# Nanobody substitutions against a SiaC family protein

The target is a SiaC family regulatory phosphoprotein domain-containing protein from Bacteroidota, possibly represented here by a single domain. Its site spans several β-strands and nearby loops, mixing hydrophobic side chains with charged, mostly acidic ones.

Target sequence: MSIEIIQPGSNNIPRITYDQDEDVLSITGRSIAERPEIIYAPLEEWIRAHLNRFTALRLVIFLEYINSGSSKALRDVLRMISGYRAPRYRIRITWLYEEDDEAMHELGEHYRDAAGVNMDVQMVL

Starting nanobody: QLQLVESGGGLVQAGGSMRLSCAASRNIEFKIVGWHRQAPGKQRELVAKILLDRIKYADSVKGRFTISRDNTKNTVYLQMNSLKVEDTAVYYCAAFSLSTSEAYWGQGTQVTVSS

Predicted starting complex, target first:
């Protein structure tokens, strides 16, 4: 099985999957849960374990919407990742937004600046 | 490399229906896949796209076109109903890789709607 499901997702909870064949961790959908720690704490643990074993991470974030609590939790995850500064770590983070979604575009720019993480902010096809 | 091959285009009378198919050479379940079109003298525009169970349509086709996919066949479909002359265009299948941020395009299939 080439896809690991970390969070299956629902209308209010993002889908989080790791594609072993493409070596990419993806966060997609809508992140509006009242208790975002249920989602983002396990994600943080997974990322730490993964970086400790493989020293590489490709993370893609493509969200339709994110509420303020989830936004704070995601930022903390990004800050945790930014602490992996040794040259052996190869980390790529991409924030994707839809052409007509100025809010997600601006939020991605904000995270890049605020979290101190090298992140590409890119419009999807 | 992911390859996309469109089929199903042709000539149809206004008010008619047509179904386009796009066969992918690899699994597309976790890619953004969809259809774009380019009419003569115009820029290519999104028609419809799908990621998992999330679907987006251009305003001009909502209620008339339906995108769907069959992951067991690595195939994406566009059902086009109530066709209008302004729907005349070359229709391209496209896939977007989340991991590489790269787009893959088919060669296109002509759809011509006559009055």
């Amino acid at each position: 099985m080439s896809i690991e499901i970390i969070q299956p997702g629902s209308n209010n909870i993002p889908r989080i999957t790791y594609d072993q064949d493409e070596d990419v961790l993806s966060i997609t959908g809508r992140s509006i849960a009242e208790r975002p720690e249920i989602i983002y704490a396990p994600l943080e643990e997974w990322i730490r374990a993964h970086l400790n074993r493989f020293t590489a991470l490709r993370l893609v974030i493509f969200l339709e919407y994110i509420n303020s609590g989830s936004s704070k939790a995601l930022r903390d995850v990004l800050r945790m990742i930014s602490g992996y500064r040794a040259p052996r770590y190869r980390i790529r983070i991409t924030w994707l937004y839809e052409e007509d979604d100025e809010a997600m575009h601006e939020l991605g720019e904000h995270y890049r600046d605020a979290a101190g993480v090298n992140m590409d902010v890119q419009m999807v096809l | 490399q992911l390859q996309l091959v469109e089929s199903g285009g042709g000539l149809v009378q206004a008010g008619g229906s047509m179904r386009l198919s796009c066969a992918a050479s690899r699994n597309i379940e976790f890619k953004i896949v969809g259809w774009h079109r380019q009419a003569p003298g115009k820029q290519r525009e999104l028609v419809a796209k799908i990621l998992l169970d999330r679907i987006k349509y251009a305003d001009s086709v909502k209620g008339r076109f339906t995108i769907s996919r069959d992951n067991t066949k690595n195939t994406v479909y566009l059902q086009m109903n109530s066709l209008k002359v302004e729907d005349t265009a070359v229709y391209y299948c496209a896939a977007f890789s989340l991991s590489t941020s790269e787009a893959y395009w088919g060669q296109g299939t002509q759809v011509t709607v006559s009055s």

All structures and binding outcomes here are computer predictions, not measurements. Residues are numbered sequentially along each chain, without an antibody numbering scheme. Each trial alters the binder and is compared with the incumbent, the best design up to that point.

## Trial 1: aspartate in place of Arg54

Aspartate in place of Arg54, in CDR2, leaves predicted affinity about the same. The arginine lies against target Glu64 and forms a salt bridge with it, whereas aspartate finds no stable partner. That bridge appears to contribute little. The starting design remains the incumbent.

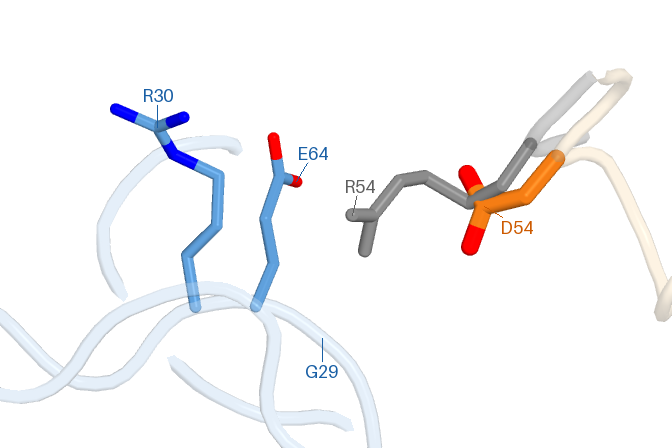
Aspartate (orange) in place of binder Arg54 (gray), with target Gly29, Arg30 and Glu64 in blue. Each close-up shows one of several predicted models, with close polar atoms joined by dashes; only those that persist from model to model count as bonds in the text.

## Trial 2: alanine in place of Ser97

With alanine in place of Ser97, in CDR3, predicted binding is essentially unchanged. Serine only grazes target Glu22, and alanine makes no lasting contact. Elsewhere, binder Leu98 gains packing against target Leu96, while binder Arg54 loses its salt bridge. The hydroxyl seems dispensable, but the incumbent stays.

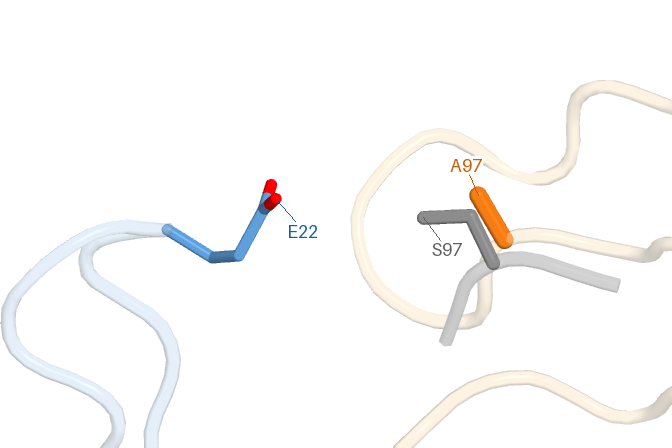
Alanine in place of binder Ser97, shown with target Glu22.

## Trial 3: tryptophan in place of Ile32

Tryptophan in place of Ile32, in CDR1, is predicted to diminish binding sharply. Isoleucine nestles against target Phe62 and Val124, but the variant cannot be placed reliably on the target. The indole ring is plausibly too bulky for this hydrophobic spot. Isoleucine is retained.

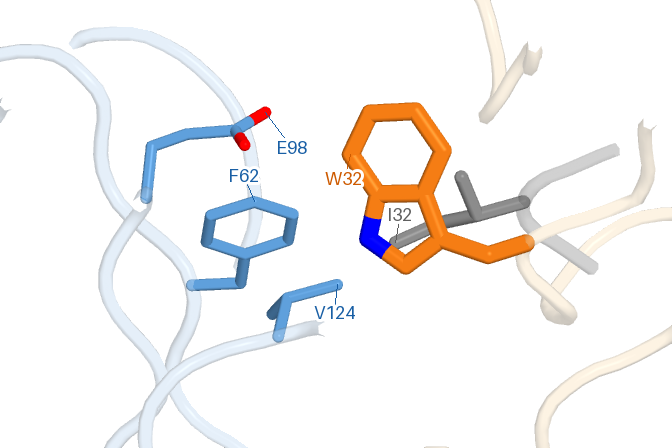
Tryptophan in place of binder Ile32, with target Phe62, Glu98 and Val124.

## Trial 4: lysine in place of Leu98

Predicted affinity is far lower with lysine in place of Leu98, in CDR3. Leucine only brushes target Ser26, Val60 and Leu96, yet the variant has no dependable bound arrangement. Even with such light contact, holding a charge against this largely nonpolar surface may be costly. Leucine stays.

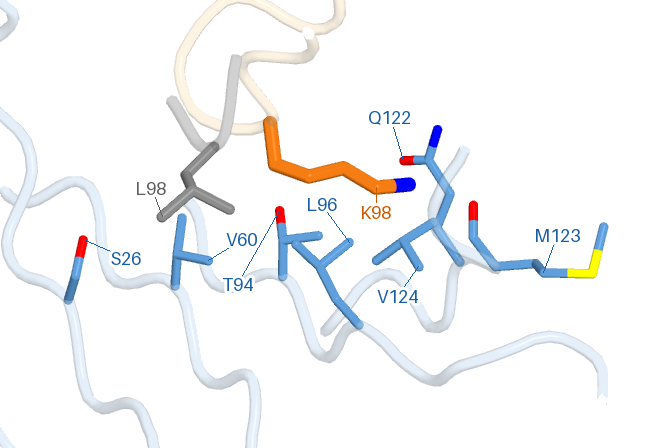
Lysine in place of binder Leu98, overlaid on the earlier design's pose, with target residues including Ser26, Val60 and Leu96.

## Trial 5: glutamine in place of Ser101

Glutamine in place of Ser101, in CDR3, makes no appreciable difference to predicted affinity. Serine hydrogen-bonds to target Gln122 through both backbone and side chain. Glutamine gives up those bonds and rests against target Thr94, apparently an even trade. The substitution is not kept.

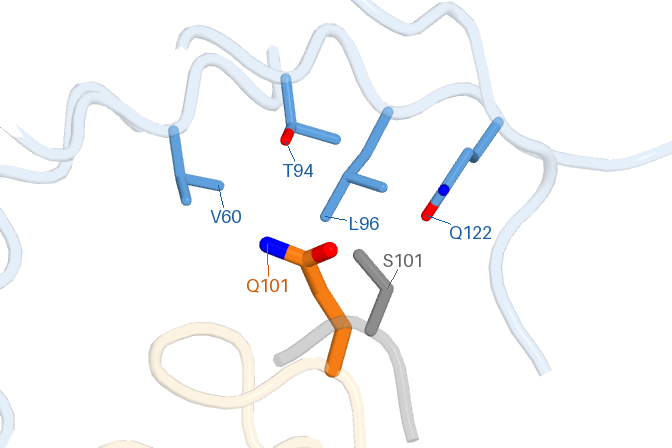
Glutamine in place of binder Ser101, with target Val60, Thr94, Leu96 and Gln122.

## Trial 6: valine in place of Ser101

Valine in place of Ser101 is predicted to boost binding greatly, and this variant becomes the incumbent. Valine also exchanges the bonds to target Gln122 for packing against target Thr94. Binder Ser99 gains a backbone hydrogen bond to target Arg58 and loses its hydrogen bond to target Glu22. Binder Lys31 loses its salt bridge to that glutamate, and binder Phe30 leaves target Ile3.

Since glutamine reaches the same threonine without benefit, that contact alone is not the explanation. A compact, nonpolar side chain probably suits this strand surface better than either polar one.

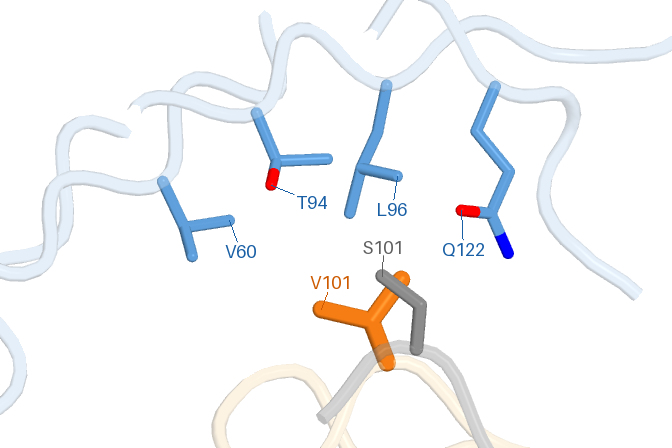
Valine in place of binder Ser101, with target Val60, Thr94, Leu96 and Gln122.

## Trial 7: threonine in place of Ile32, valine in place of Ala103

Combining threonine in place of Ile32 with valine in place of CDR3's Ala103 gives much lower predicted affinity. In the incumbent, isoleucine meets target Phe62 and Val124, and alanine skims target Leu125. The variant yields no trustworthy complex and is dropped. Threonine's polarity or valine's added bulk could be responsible, and this trial cannot separate them.

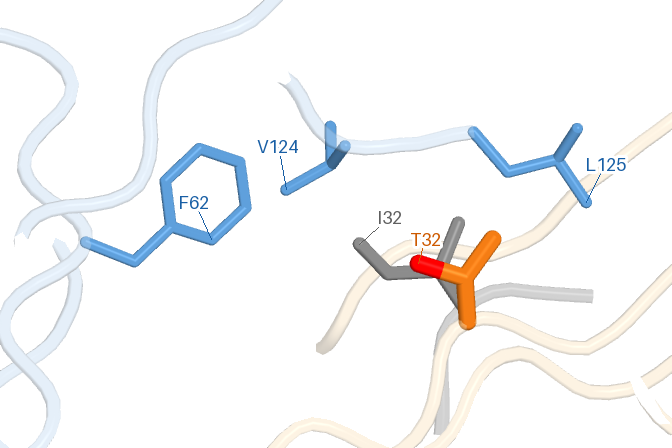
Threonine in place of binder Ile32, with target Phe62, Val124 and Leu125.

## Trial 8: aspartate in place of Ser99

Aspartate in place of Ser99, in CDR3, is predicted to diminish binding. The backbone hydrogen bond to target Arg58 survives, but serine's packing against target Glu22 goes, and the new carboxylate sits close to target Asp19. Repulsion between the negative charges is the likely cause. The incumbent is unchanged.

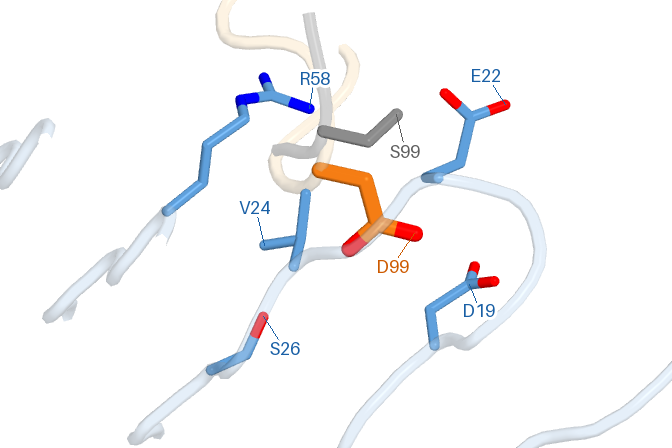
Aspartate in place of binder Ser99, with target residues including Asp19, Glu22 and Arg58.

## Trial 9: leucine in place of Ile32

Predicted affinity holds roughly level with leucine in place of Ile32. Both isomers contact target Phe62 and Val124, suggesting that similar size and hydrophobicity suffice in this design. Binder Lys49 loses its hydrogen bond to the backbone of target Leu125, and binder Leu51 slips off target Phe62. The incumbent keeps isoleucine.

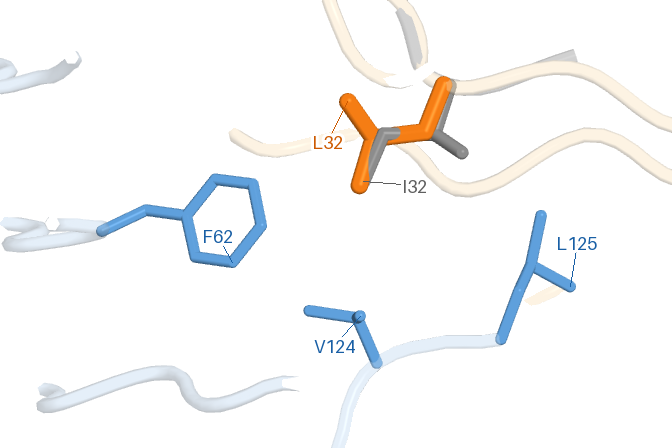
Leucine in place of binder Ile32, with target Phe62, Val124 and Leu125.

## Trial 10: serine in place of Phe96

Serine in place of Phe96, in CDR3, is predicted to diminish binding severely. The aromatic ring lies across target Leu96, Val124 and Leu125, and without it no convincing complex emerges. A small polar side chain presumably cannot cover this hydrophobic patch. Phenylalanine stays.

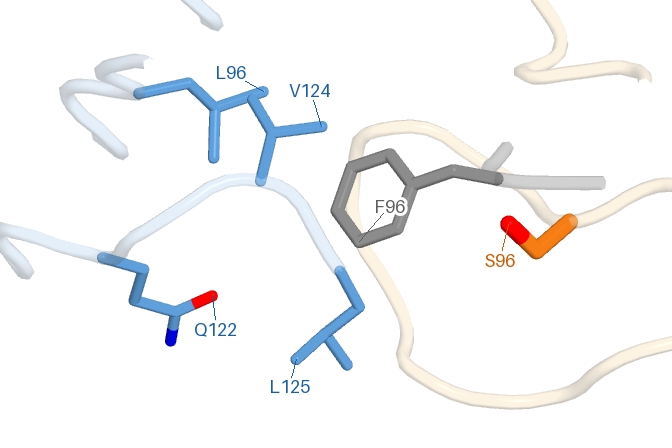
Serine in place of binder Phe96, with target Leu96, Gln122, Val124 and Leu125.

## Trial 11: phenylalanine in place of Lys31, lysine in place of Ser99

With phenylalanine in place of CDR1's Lys31 and lysine in place of Ser99, predicted affinity is higher, and both are carried forward. The new lysine keeps the backbone bond to target Arg58, lies along target Asp19 and Val24, and forms a salt bridge with that aspartate. Binder Val101 gains contact with target Val60, while binder Leu51 leaves target Phe62.

Binder position 31 has no steady partner before or after. The charge pairing is therefore the likelier contributor, consistent with trial 8, although neither substitution is tested alone.

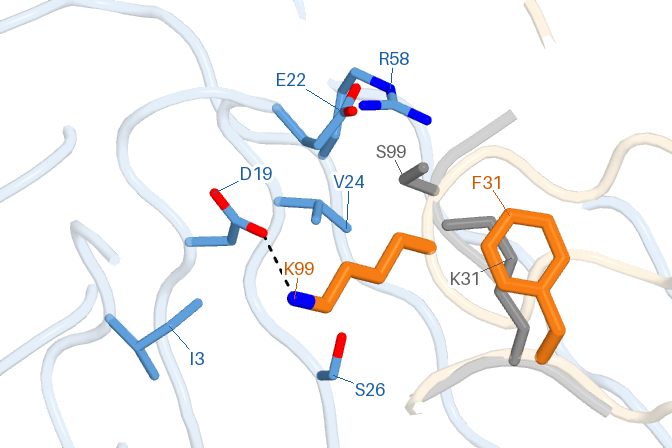
Lysine in place of binder Ser99 and phenylalanine in place of binder Lys31, with target residues including Ile3, Asp19, Val24 and Arg58.

## Trial 12: leucine in place of Ile32

On the updated incumbent, leucine in place of Ile32 is predicted to diminish binding and is set aside. Packing against target Phe62 and Val124 persists, and binder Ala103 gains contact with target Leu125, so the contacts do not explain the decline. A substitution that is neutral in one design can carry a cost in a close relative.

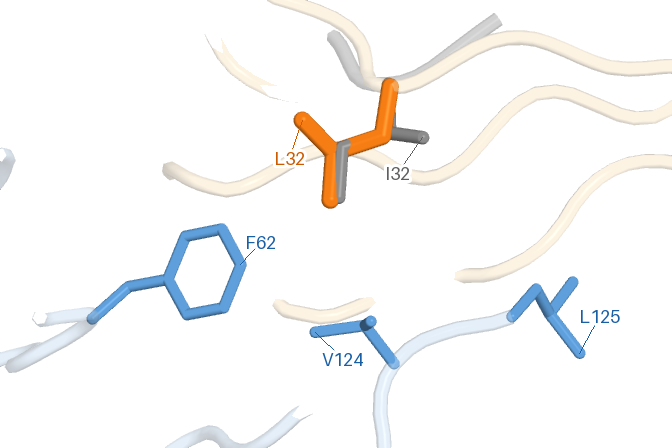
Leucine in place of binder Ile32, shown with target Phe62, Val124 and Leu125.

## Trial 13: tyrosine in place of Leu52, valine in place of Leu98

Predicted affinity is lower with tyrosine in place of CDR2's Leu52 and valine in place of Leu98. Both leucines touch target Phe62; valine still does, but tyrosine has no settled contact. Target Glu98 loses binder Leu51 and Lys56 as partners and pairs with binder Lys49, while binder Asp53 loses its salt bridge to target Arg30. Added hydrophobic packing by binder Leu51 and Val101 apparently fails to compensate. Either substitution could be at fault, and neither is kept.

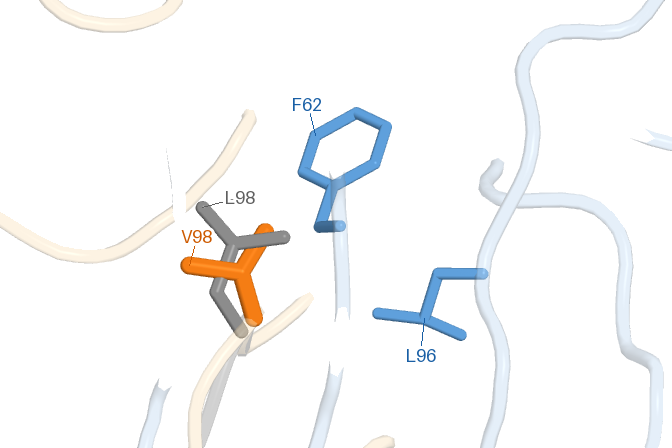
Valine in place of binder Leu98, with target Phe62 and Leu96.

## Trial 14: leucine in place of Asp53

Leucine in place of Asp53, in CDR2, leaves predicted binding much as it is. A salt bridge with target Arg30 gives way to packing against target Gly29, Arg30 and Glu64. Binder Arg54 switches from target Glu64 and Glu98 to target Asp100. These loops seem to accept alternative arrangements, and the incumbent stands.

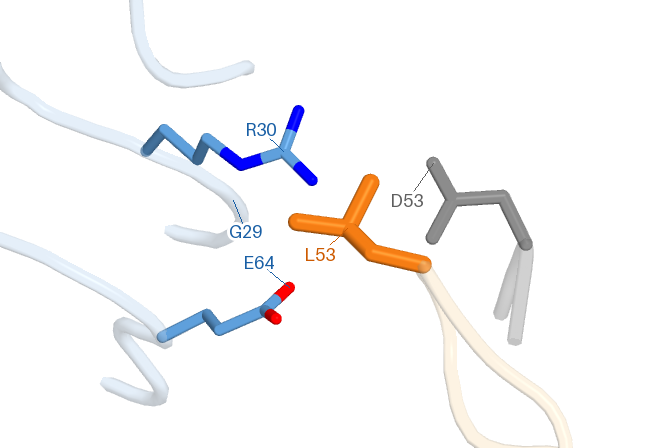
Leucine in place of binder Asp53, with target Gly29, Arg30 and Glu64.

## Trial 15: tryptophan in place of Lys49

With tryptophan in place of Lys49, in CDR2, predicted affinity is far lower. Lysine's hydrogen bond to the backbone of target Leu125 is replaced by ring packing against target Phe62 and Glu98. Among other shifts, binder Leu51 and Arg54 move onto target Phe62, binder Leu52 leaves it, and binder Asp53 loses its salt bridge. The lost amine and rearranged loop probably outweigh the new packing. Lysine stays.

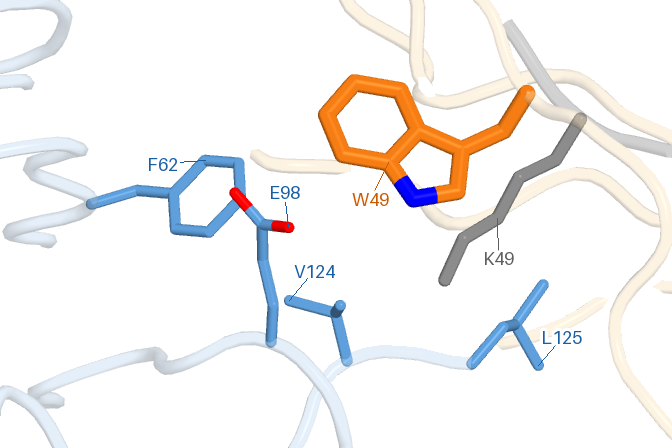
Tryptophan in place of binder Lys49, with target Phe62, Glu98, Val124 and Leu125.

## Trial 16: arginine in place of Ile32, aspartate in place of Leu51

Together, arginine in place of Ile32 and aspartate in place of CDR2's Leu51 are predicted to diminish binding greatly. Isoleucine contacts target Phe62 and Val124, and leucine rests against target Glu98, but the variant has no reliable placement. Arginine may force charge onto a hydrophobic patch, and aspartate may repel the glutamate. Their separate effects are unknown, and both are discarded.

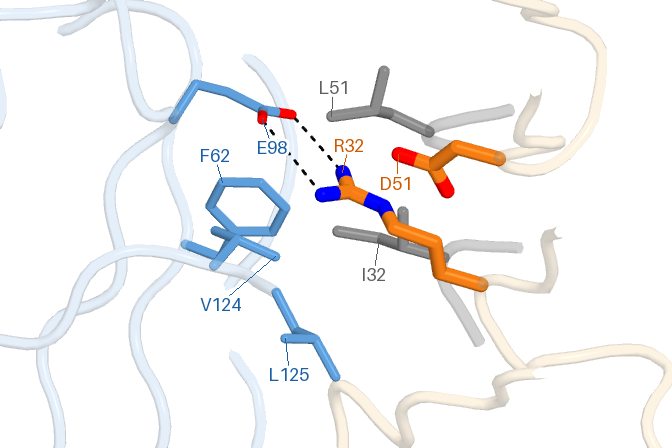
Arginine in place of binder Ile32 and aspartate in place of binder Leu51, with target Phe62, Glu98, Val124 and Leu125.

## Trial 17: valine in place of Leu51

Valine in place of Leu51 is predicted to boost binding and joins the incumbent. Where leucine leans on charged target Glu98, the shorter valine meets target Phe62, plausibly a better partner for a nonpolar group. Wider adjustments may also help: target Arg15 gains a salt bridge from binder Glu29 and packing from binder Phe30, and binder Val101 reaches target Leu96.

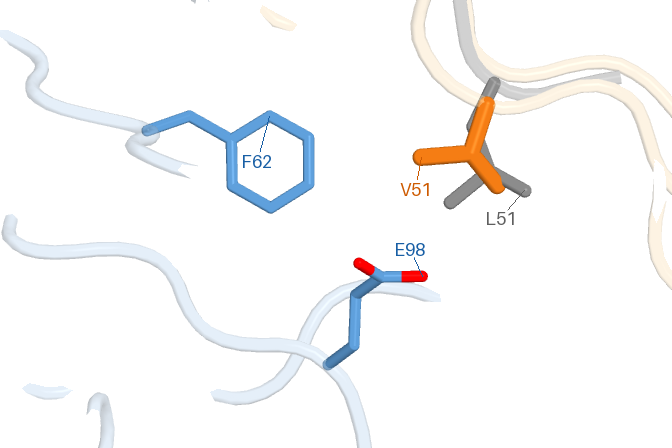
Valine in place of binder Leu51, with target Phe62 and Glu98.

## Trial 18: tryptophan in place of Ile32

Repeated on this incumbent, tryptophan in place of Ile32 gives far lower predicted affinity. The ring still contacts target Phe62 and Val124, but binder Glu29 and Phe30 lose target Arg15, and binder Leu98 loses target Phe62. New contacts, including a salt bridge from binder Lys49 to target Glu98, do not make up the difference. The bulky ring probably displaces its neighbours, and isoleucine stays.

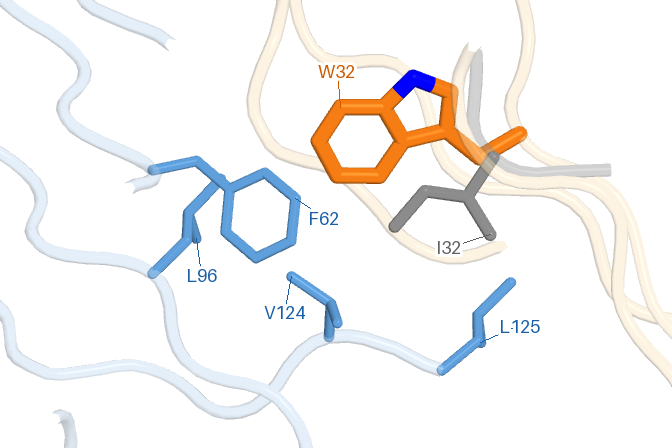
Tryptophan in place of binder Ile32, with target Phe62, Leu96, Val124 and Leu125.

## The resulting design

The best design overall comes from trial 17, with predicted affinity far higher than the start's. It carries phenylalanine in place of Lys31, valine in place of Leu51, lysine in place of Ser99 and valine in place of Ser101.

Final nanobody: QLQLVESGGGLVQAGGSMRLSCAASRNIEFFIVGWHRQAPGKQRELVAKIVLDRIKYADSVKGRFTISRDNTKNTVYLQMNSLKVEDTAVYYCAAFSLKTVEAYWGQGTQVTVSS

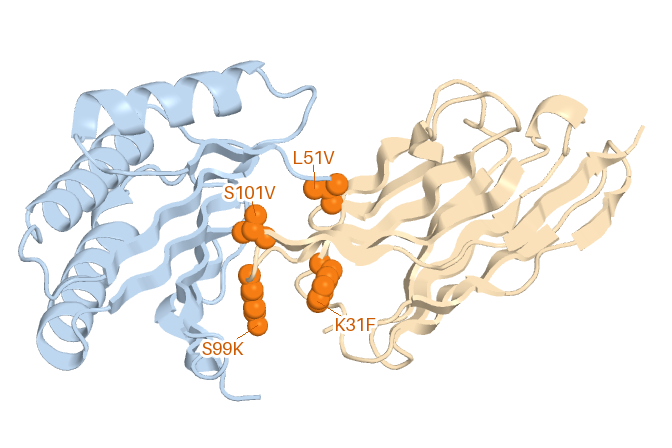
The whole final complex, with the target pale blue, the binder pale orange and side chains that differ from the start as orange spheres.

## What this target wants from a binder

The predictions favor well-fitted hydrophobic cover for target Phe62, Leu96, Val124 and Leu125. On the binder, that means isoleucine at 32 and phenylalanine at 96, accompanied by Leu52, Leu98 and the untested framework residue Trp105. Compact valines are preferred at binder position 51, against target Phe62, and at binder position 101, against target Val60, Thr94 and Leu96.

Around this core, the predictions favor binder Lys49, bonded to the backbone of target Leu125, and probably binder Lys99, opposite target Asp19. Binder positions 53, 54 and 97 tolerate the substitutions tried, so a modelled salt bridge is not always an important one.

The binder substitutions to avoid, by these predictions, are tryptophan at 32 or 49, a small polar residue at 96, a positive charge at 98 and a negative charge at 99. Polar or charged residues at 32 also look unfavorable, although they are tested only alongside other substitutions.